The target is RNA 2',3'-cyclic phosphodiesterase, an enzyme that opens cyclic phosphates at RNA ends. Its site consists mostly of strands and loops, where lysines and arginines lie among hydrophobic patches.

Target sequence: MRCFIGIMLPSELKERLENFKEKLKGLPMKCKFVERENFHICLSFLGEKREEEVRRISDHMDEIARSFEPFEVKIEELKLIPNEKFIRVIAFDVKDKEKMVRLQSEIRKRIGGDSKPPHVTICRVKHIENKQAFLDEVSKLVNEGIGKMEVSKIQLIKSELSRRGPAYSIIHESSLSS

The starting design, a helical minibinder of 71 residues: MTPEEQVKELAEQIEDEEAKKYFIEYAEDLIKDAEELGLTEEEQKSVLKELYEFYKEDIELFKEAYKYYFF

This is the structural model for those sequences.
């Protein structure tokens, strides 16, 4: 099963991101928006895993989670990924992320997988009709923010393709130590 | 060589089997999504040509990027 370790956003921030989509709909592009229920931060991409591997990963997640206390991050600042020359993802950056990066490091040491700087994807870009017009409009949005988020748990998430895009299901959840 | 053939040839240059699988999947998803979004056949070819042009000089850059594209 294709899976990753991540954190689903709380309902309030999901709503704010959903509302933010309206500002992106005016851009001269074709894109697929992330569904409201799917907004998340990915901590580690695990790829295809067998059922016995999933059980081992879940046990290690519990061990890792016990060594971290809940912490806060900020979701703000738009990013174009991979860069302005080739734009495929529009995402918010994650700020105050030192503890999240340490958490990602422990996941890599104990479980493996691949990690990228924390971010929240809003849409996946398919076509840009006028790049300079697109960049001019995006530049007006760069300093936008969504809000603060408490990180109190980590989740093992299964990704399945559906007719409407990825379908995510939480197959294990580990609470940080409080 | 068509944009489709160019992308296929580029995929064959990827040594990492996981990254190759995701590159092929990404290219297929781009076209599927472009069709659903109403892009013409010429626009769809342009989408694939852009993918090819960005990665043709260093396909290994896809290994850094593909995690962003899929989750």
């Amino acid at each position: 099963m294709r899976c990753f370790i991540g954190i689903m956003l709380p309902s309030e921030l999901k709503e704010r991101l959903e509302n933010f989509k309206e500002k992106l709909k005016g851009l001269p592009m074709k894109c697929k928006f992330v569904e409201r229920e799917n907004f998340h931060i990915c901590l580690s991409f695990l790829g295809e895993k067998r059922e016995e591997e999933v059980r081992r990963i879940s046990d290690h997640m519990d061990e890792i989670a016990r060594s971290f206390e809940p912490f806060e991050v900020k979701i703000e600042e738009l990013k174009l990924i991979p860069n302005e020359k080739f734009i495929r993802v529009i995402a918010f950056d994650v700020k105050d992320k030192e503890k999240m990066v340490r958490l990602q490091s422990e996941i890599r040491k104990r479980i493996g997988g691949d990690s990228k700087p924390p971010h929240v994807t809003i849409c996946r870009v398919k076509h840009i009709e006028n790049k300079q017009a697109f960049l001019d409009e995006v530049s007006k949005l760069v300093n936008e923010g969504i809000g603060k988020m408490e990180v109190s748990k980590i989740q093992l998430i299964k990704s399945e393709l559906s007719r409407r895009g990825p379908a995510y299901s939480i197959i294990h959840e580990s609470s940080l130590s409080s | 060589m068509t944009p489709e053939e160019q992308v296929k040839e580029l995929a064959e240059q990827i040594e990492d089997e996981e990254a190759k699988k995701y590159f092929i999947e990404y290219a297929e998803d781009l076209i599927k999504d472009a069709e659903e979004l109403g892009l013409t056949e010429e626009e769809q070819k342009s989408v694939l040509k852009e993918l090819y042009e960005f990665y043709k000089e260093d396909i290994e850059l896809f290994k850094e990027a593909y995690k962003y594209y899929f989750f």

The binder meets the site mainly through helices 2, 3 and 4. Each mutant is made from the running best and compared with it, and every substitution is in the binder. All structures and outcomes here come from computational prediction and scoring, and none has been confirmed by experiment.

## Mutant 1

With L37→R, L39→H and F54→T, the design scores far below the start. L37, on helix 2, and L39, in the following loop, originally lie against the target's K30 and nearby residues, while F54 on helix 3 covers the target's P82 and F86. The mutant cannot be placed reliably, so its contacts are unknown. Losing hydrophobic packing in two areas at once is a plausible cause.

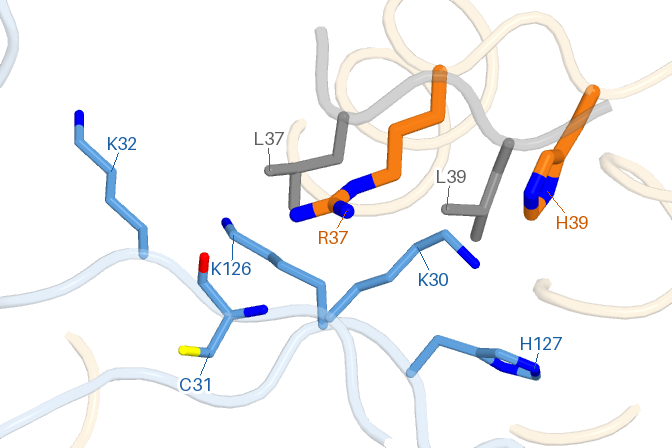
L37→R and L39→H beside target K30, C31, K32, K126 and H127, with old side chains gray, new ones orange and target residues blue. Here and below, any dashes link polar atoms that lie close in one sampled model; some don't hold up in repeat predictions, and the text doesn't count them.

## Mutant 2

Y68→K and F71→M give a far poorer predicted binder. In the starting design, Y68 on helix 4 rests against the target's I81, K116 and H119, and the terminal F71 against its F4, C42 and F45. No dependable pose emerges for the mutant. Lysine may be unwelcome beside the target's K116, though its effect cannot be separated from the methionine's.

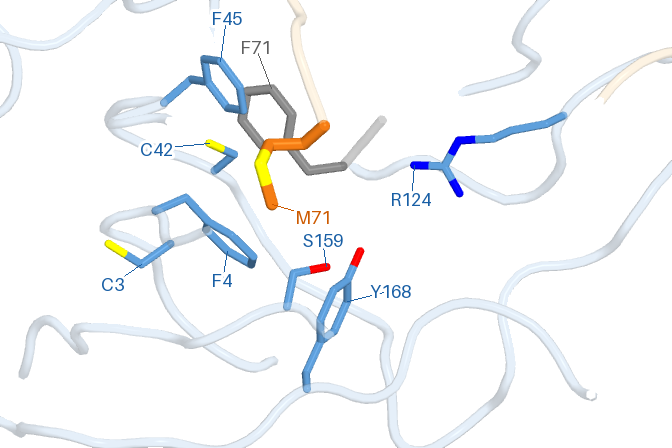
F71→M, overlaid on the earlier pose, near target F4, C42 and F45.

## Mutant 3

The combination E36→D, V47→I and F70→L is inferior by the score. D36 preserves the salt bridge to the target's K32, and position 70 is marginal to the interface with either side chain. On helix 3, however, V47 packs against the target's H127, whereas I47 only grazes its K126. That lost fit may be why such conservative substitutions carry a cost.

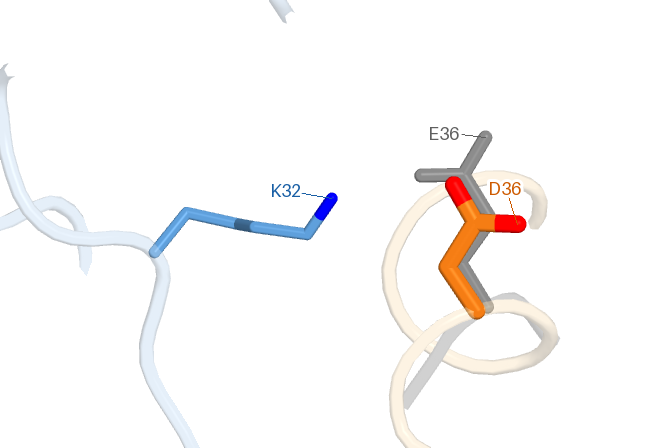
E36→D next to target K32.

## Mutant 4

After L30→V, L51→S and L61→V, the modelled interface improves greatly. V61 on helix 4 settles against the target's P82, where L61 had no stable contact. Positions 30 and 51 only brush the target, before and after.

Elsewhere, the binder's D29 and E43 gain salt bridges to the target's K126 and K30 respectively, while the binder's Y22 leaves the target's R2. Smaller side chains may let the helices seat differently, but none can be credited alone. All three are carried forward in the new running best.

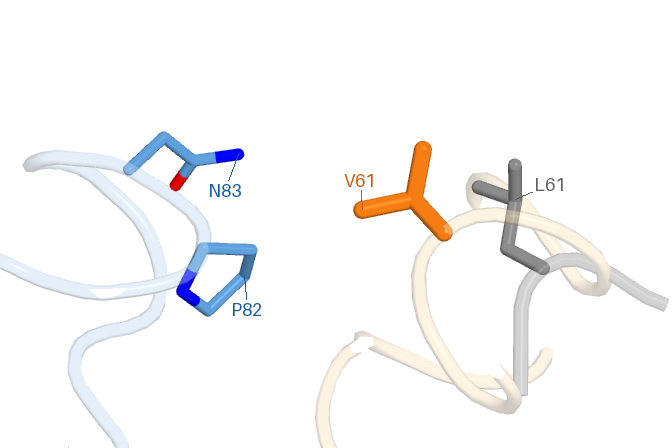
L61→V beside target P82 and N83.

## Mutant 5

D29→Q, L39→Q and S51→F are computed to be strongly unfavorable. Neutral Q29 loses the salt bridge to the target's K126, and Q39 scarcely reaches the target's H127, where leucine packed against both that residue and K30. F51 does meet the target's F86, but the pose shifts and helix 2 exchanges salt-bridge partners. A new aromatic contact need not repay disruption elsewhere.

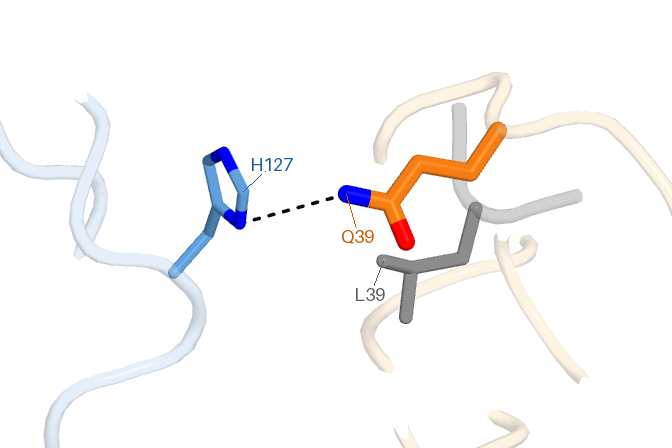
L39→Q near target H127, with the old binder overlaid on the new pose.

## Mutant 6

Y26→E, E50→W and Y66→D together score far below the running best. All three original residues converge on the target's R88: Y26 packs against it, E50 forms a salt bridge, and Y66 adds packing and a hydrogen bond. The mutant's placement is too uncertain to read contacts from. Apparently, new acids near an arginine do not replace a fitted arrangement of rings and charge.

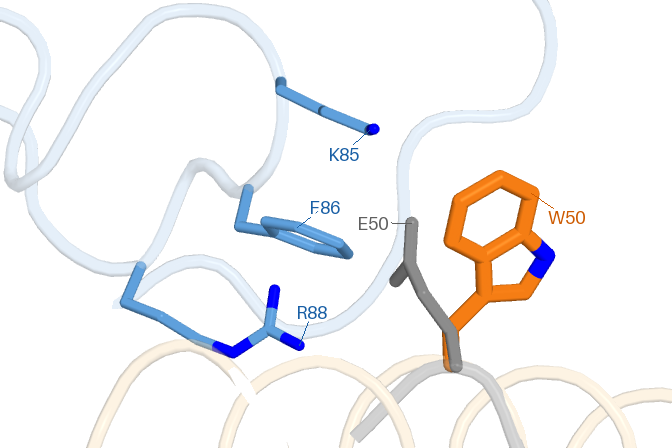
E50→W, superimposed on the earlier pose, with target K85, F86 and R88.

## Mutant 7

The modelled interface deteriorates with S51→T, Y66→F and Y69→I. T51 gains a hydrogen bond to the target's R88, but F66, lacking the hydroxyl, loses its own bond and most of its contact with that arginine. I69 keeps the backbone hydrogen bond to the target's R124, yet gives up the tyrosine's packing against target V89 and R124 and its bond to K126. These helix 4 losses probably outweigh the gain.

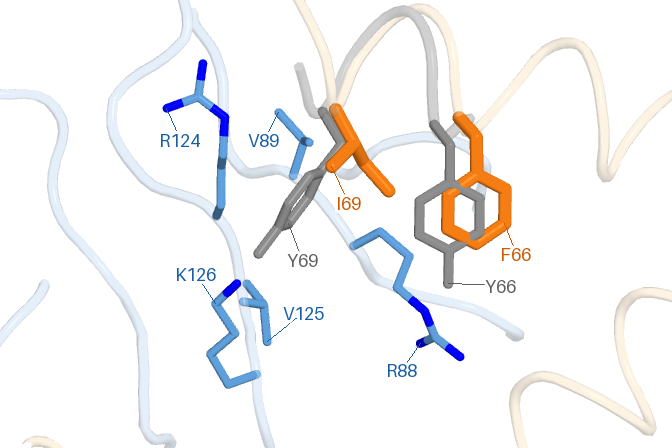
Y69→I and Y66→F among target R88, V89, R124 and K126.

## Mutant 8

Y26→S with L37→V makes a poorer predicted binder. Serine has no lasting contact where the tyrosine lay against the target's R88. V37 still packs, keeping the target's K126 and trading its C31 for K30 and K32. The missing ring looks the likelier cause, although neither substitution is tested alone.

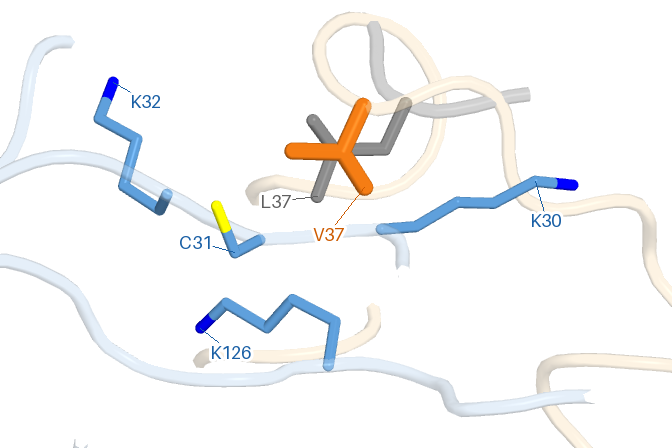
L37→V beside target K30, C31, K32 and K126.

## Mutant 9

The mutant carrying Y26→Q, L39→W and Y68→D is far inferior by the score. Q26 loses the target's R88, and D68 retains the target's I81 but not K116 or H119. W39 still lies against the target's K30, yet the binder's G38 and E43 lose their bonds to that lysine. The loop may be disturbed by the bulky tryptophan, on top of the loss of both tyrosine rings.

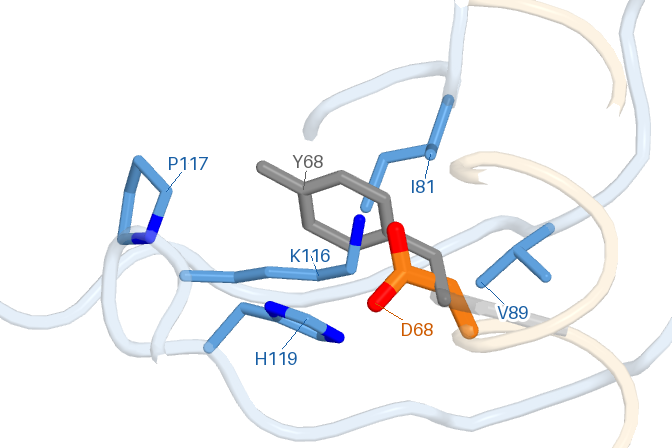
Y68→D with target I81, K116 and H119.

## Mutant 10

Y26→Q, now with E50→I and Y68→T, is computed to be highly unfavorable. The substitutions remove a ring and an acid that engage the target's R88, along with the ring spanning its I81, K116 and H119. The prediction gives no trustworthy pose, so blaming these losses is an inference from the old contacts alone.

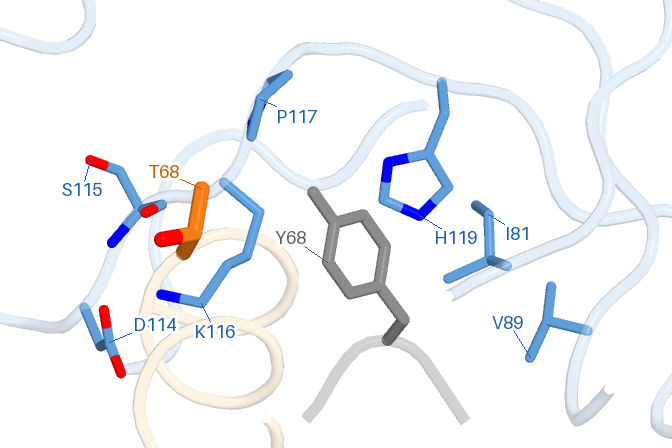
Y68→T, laid over the earlier pose, near target I81, K116 and H119.

## Mutant 11

With Y26→D and V61→H, the modelled interface deteriorates sharply. D26 replaces the tyrosine's packing with a salt bridge to the target's R88, but the binder's E50 loses its bridge to the same arginine. H61 meets the target's P82, as valine did. One reading is that the new acid merely takes over an existing charge pair at the price of a ring, though the larger histidine may also contribute.

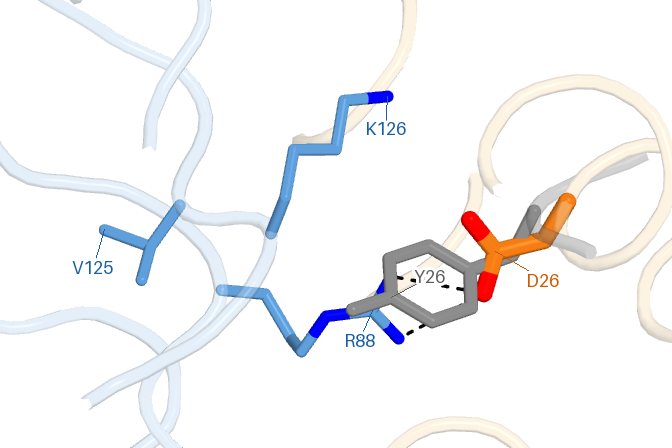
Y26→D beside target R88, V125 and K126.

## Mutant 12

V47→T and F71→Q yield a better predicted binder. Threonine is about the size of valine, but where V47 simply packed against the target's H127, T47 hydrogen-bonds to it and to the target's K126 backbone. Q71 stays against the target's F45, giving up contacts with its R2, H40 and C42 for hydrogen bonds to its D114 and K116.

The binder's Y26 also gains a bond to the target's K126 backbone. Both new side chains seem to suit partly polar surroundings, and both are carried forward in the running best.

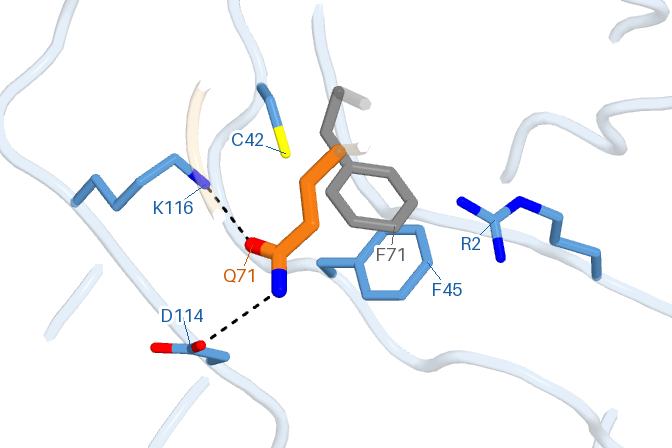
F71→Q among target R2, C42, F45, D114 and K116.

## Mutant 13

S51→L and Q71→F restore two starting residues, and the result scores below the running best. F71 keeps the target's F45 and regains a backbone bond to its H40, but cannot make glutamine's bonds to target D114 and K116. L51 presses on the target's R88, which serine only skimmed, and the binder's E50 loses its salt bridge there. Leucine may crowd the polar contacts around this arginine.

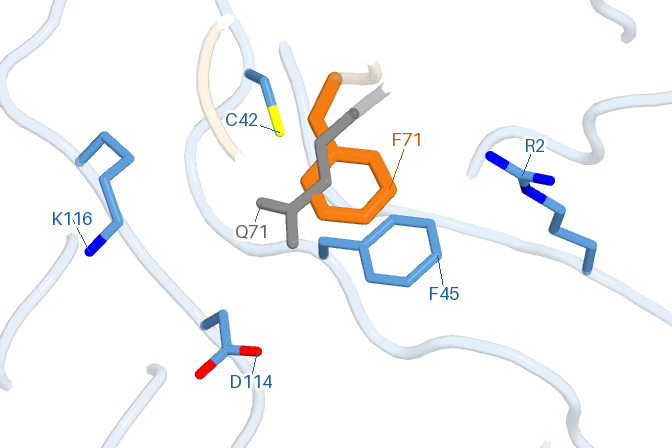
Q71→F with target R2, C42, F45, D114 and K116.

## Mutant 14

By the score, the mutant with Y26→R, Y68→R and F70→D is greatly inferior. R26 keeps a hydrogen bond to the target's V125 backbone but brings positive charge close to its R88 and K126. R68 abandons the tyrosine's patch and hardly reaches the target's F45, while D70 loses a backbone bond to the target's R2. Charge repulsion and lost aromatic packing probably act together.

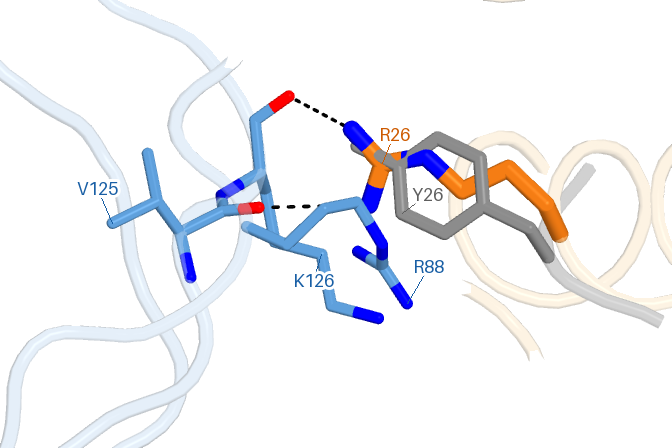
Y26→R near target R88, V125 and K126.

## Mutant 15

Combining T47→V, S51→L and Q71→F is computed to be unfavorable. V47 packs against the target's H127, L51 against its R88, and F71 against its R2, F4 and F45. The hydrogen bonds of the T47 and Q71 side chains disappear, as do those from the binder's Y26 to the target's backbone. At these positions, added hydrophobic contact appears to be a poor exchange for polar bonds.

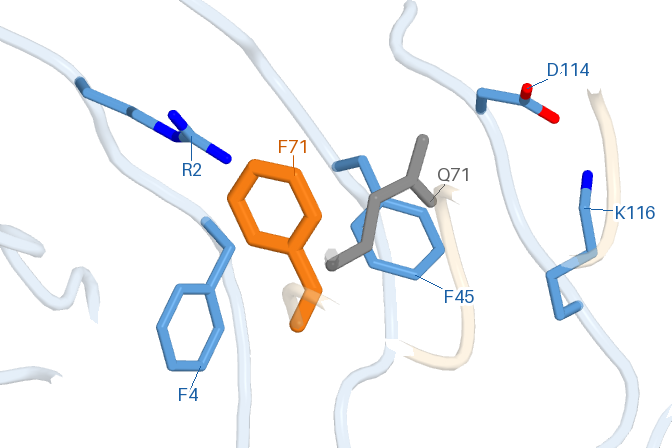
Q71→F beside target R2, F4, F45, D114 and K116.

## Mutant 16

S51→N and F54→Y leave the score essentially unchanged. N51, like serine, only skims the target's F86 and R88. Y54 keeps the target's F86, leaves its P82, and hydrogen-bonds to its K131 and the backbone of K85. Meanwhile the binder's Q71 loses its bond to the target's D114, and some packing elsewhere lapses. Gains and losses may cancel, and neither substitution is carried forward.

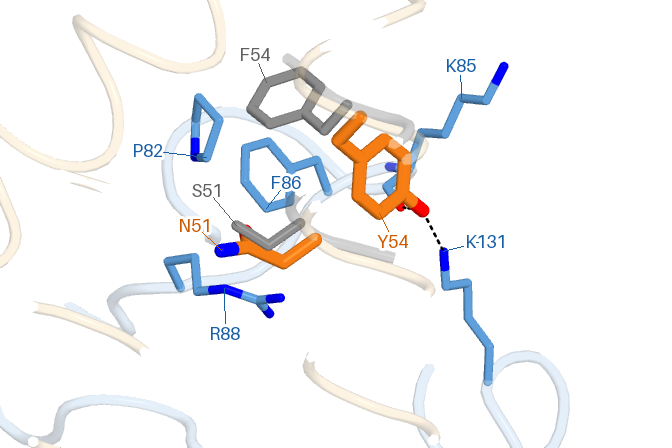
F54→Y and S51→N among target P82, K85, F86, R88 and K131.

## What the target wants from a binder

The best design overall is mutant 12, which carries L30→V, V47→T, L51→S, L61→V and F71→Q. It scores far above the start, and its interface is predicted with confidence.

Final sequence: MTPEEQVKELAEQIEDEEAKKYFIEYAEDVIKDAEELGLTEEEQKSTLKESYEFYKEDIEVFKEAYKYYFQ

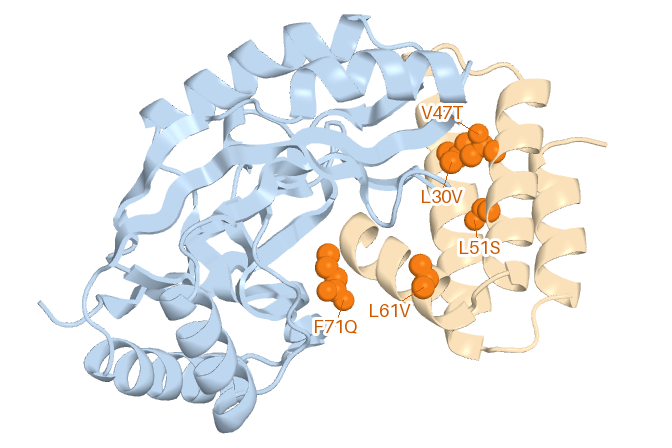
The whole final complex, with the target pale blue, the binder pale orange and side chains that differ from the start as orange spheres.

The predictions favor tyrosines at the heart of the interface: the binder's Y26, Y66 and Y69 around the target's R88, and the binder's Y68 against target I81, K116 and H119. Tyrosine suits long basic side chains because it offers both a flat packing surface and a hydrogen-bonding group. Around this core, the binder's acidic D29, D33, E36, E43, E50 and E57 pair with the target's lysines and R88. Hydrophobic packing comes from the binder's L37 and L39 near target K126, an aromatic ring at 54 against target F86, and a compact V61 against target P82.

The predictions also favor side chains that can hydrogen-bond at binder positions 47 and 71, and a small polar one at 51. They disfavor designs that trade the central tyrosines for charged or smaller residues, bring positive charge beside the target's R88 and K126, or put a bulky hydrophobic residue at 51. Because every mutant combines substitutions, these preferences for individual positions remain inferences.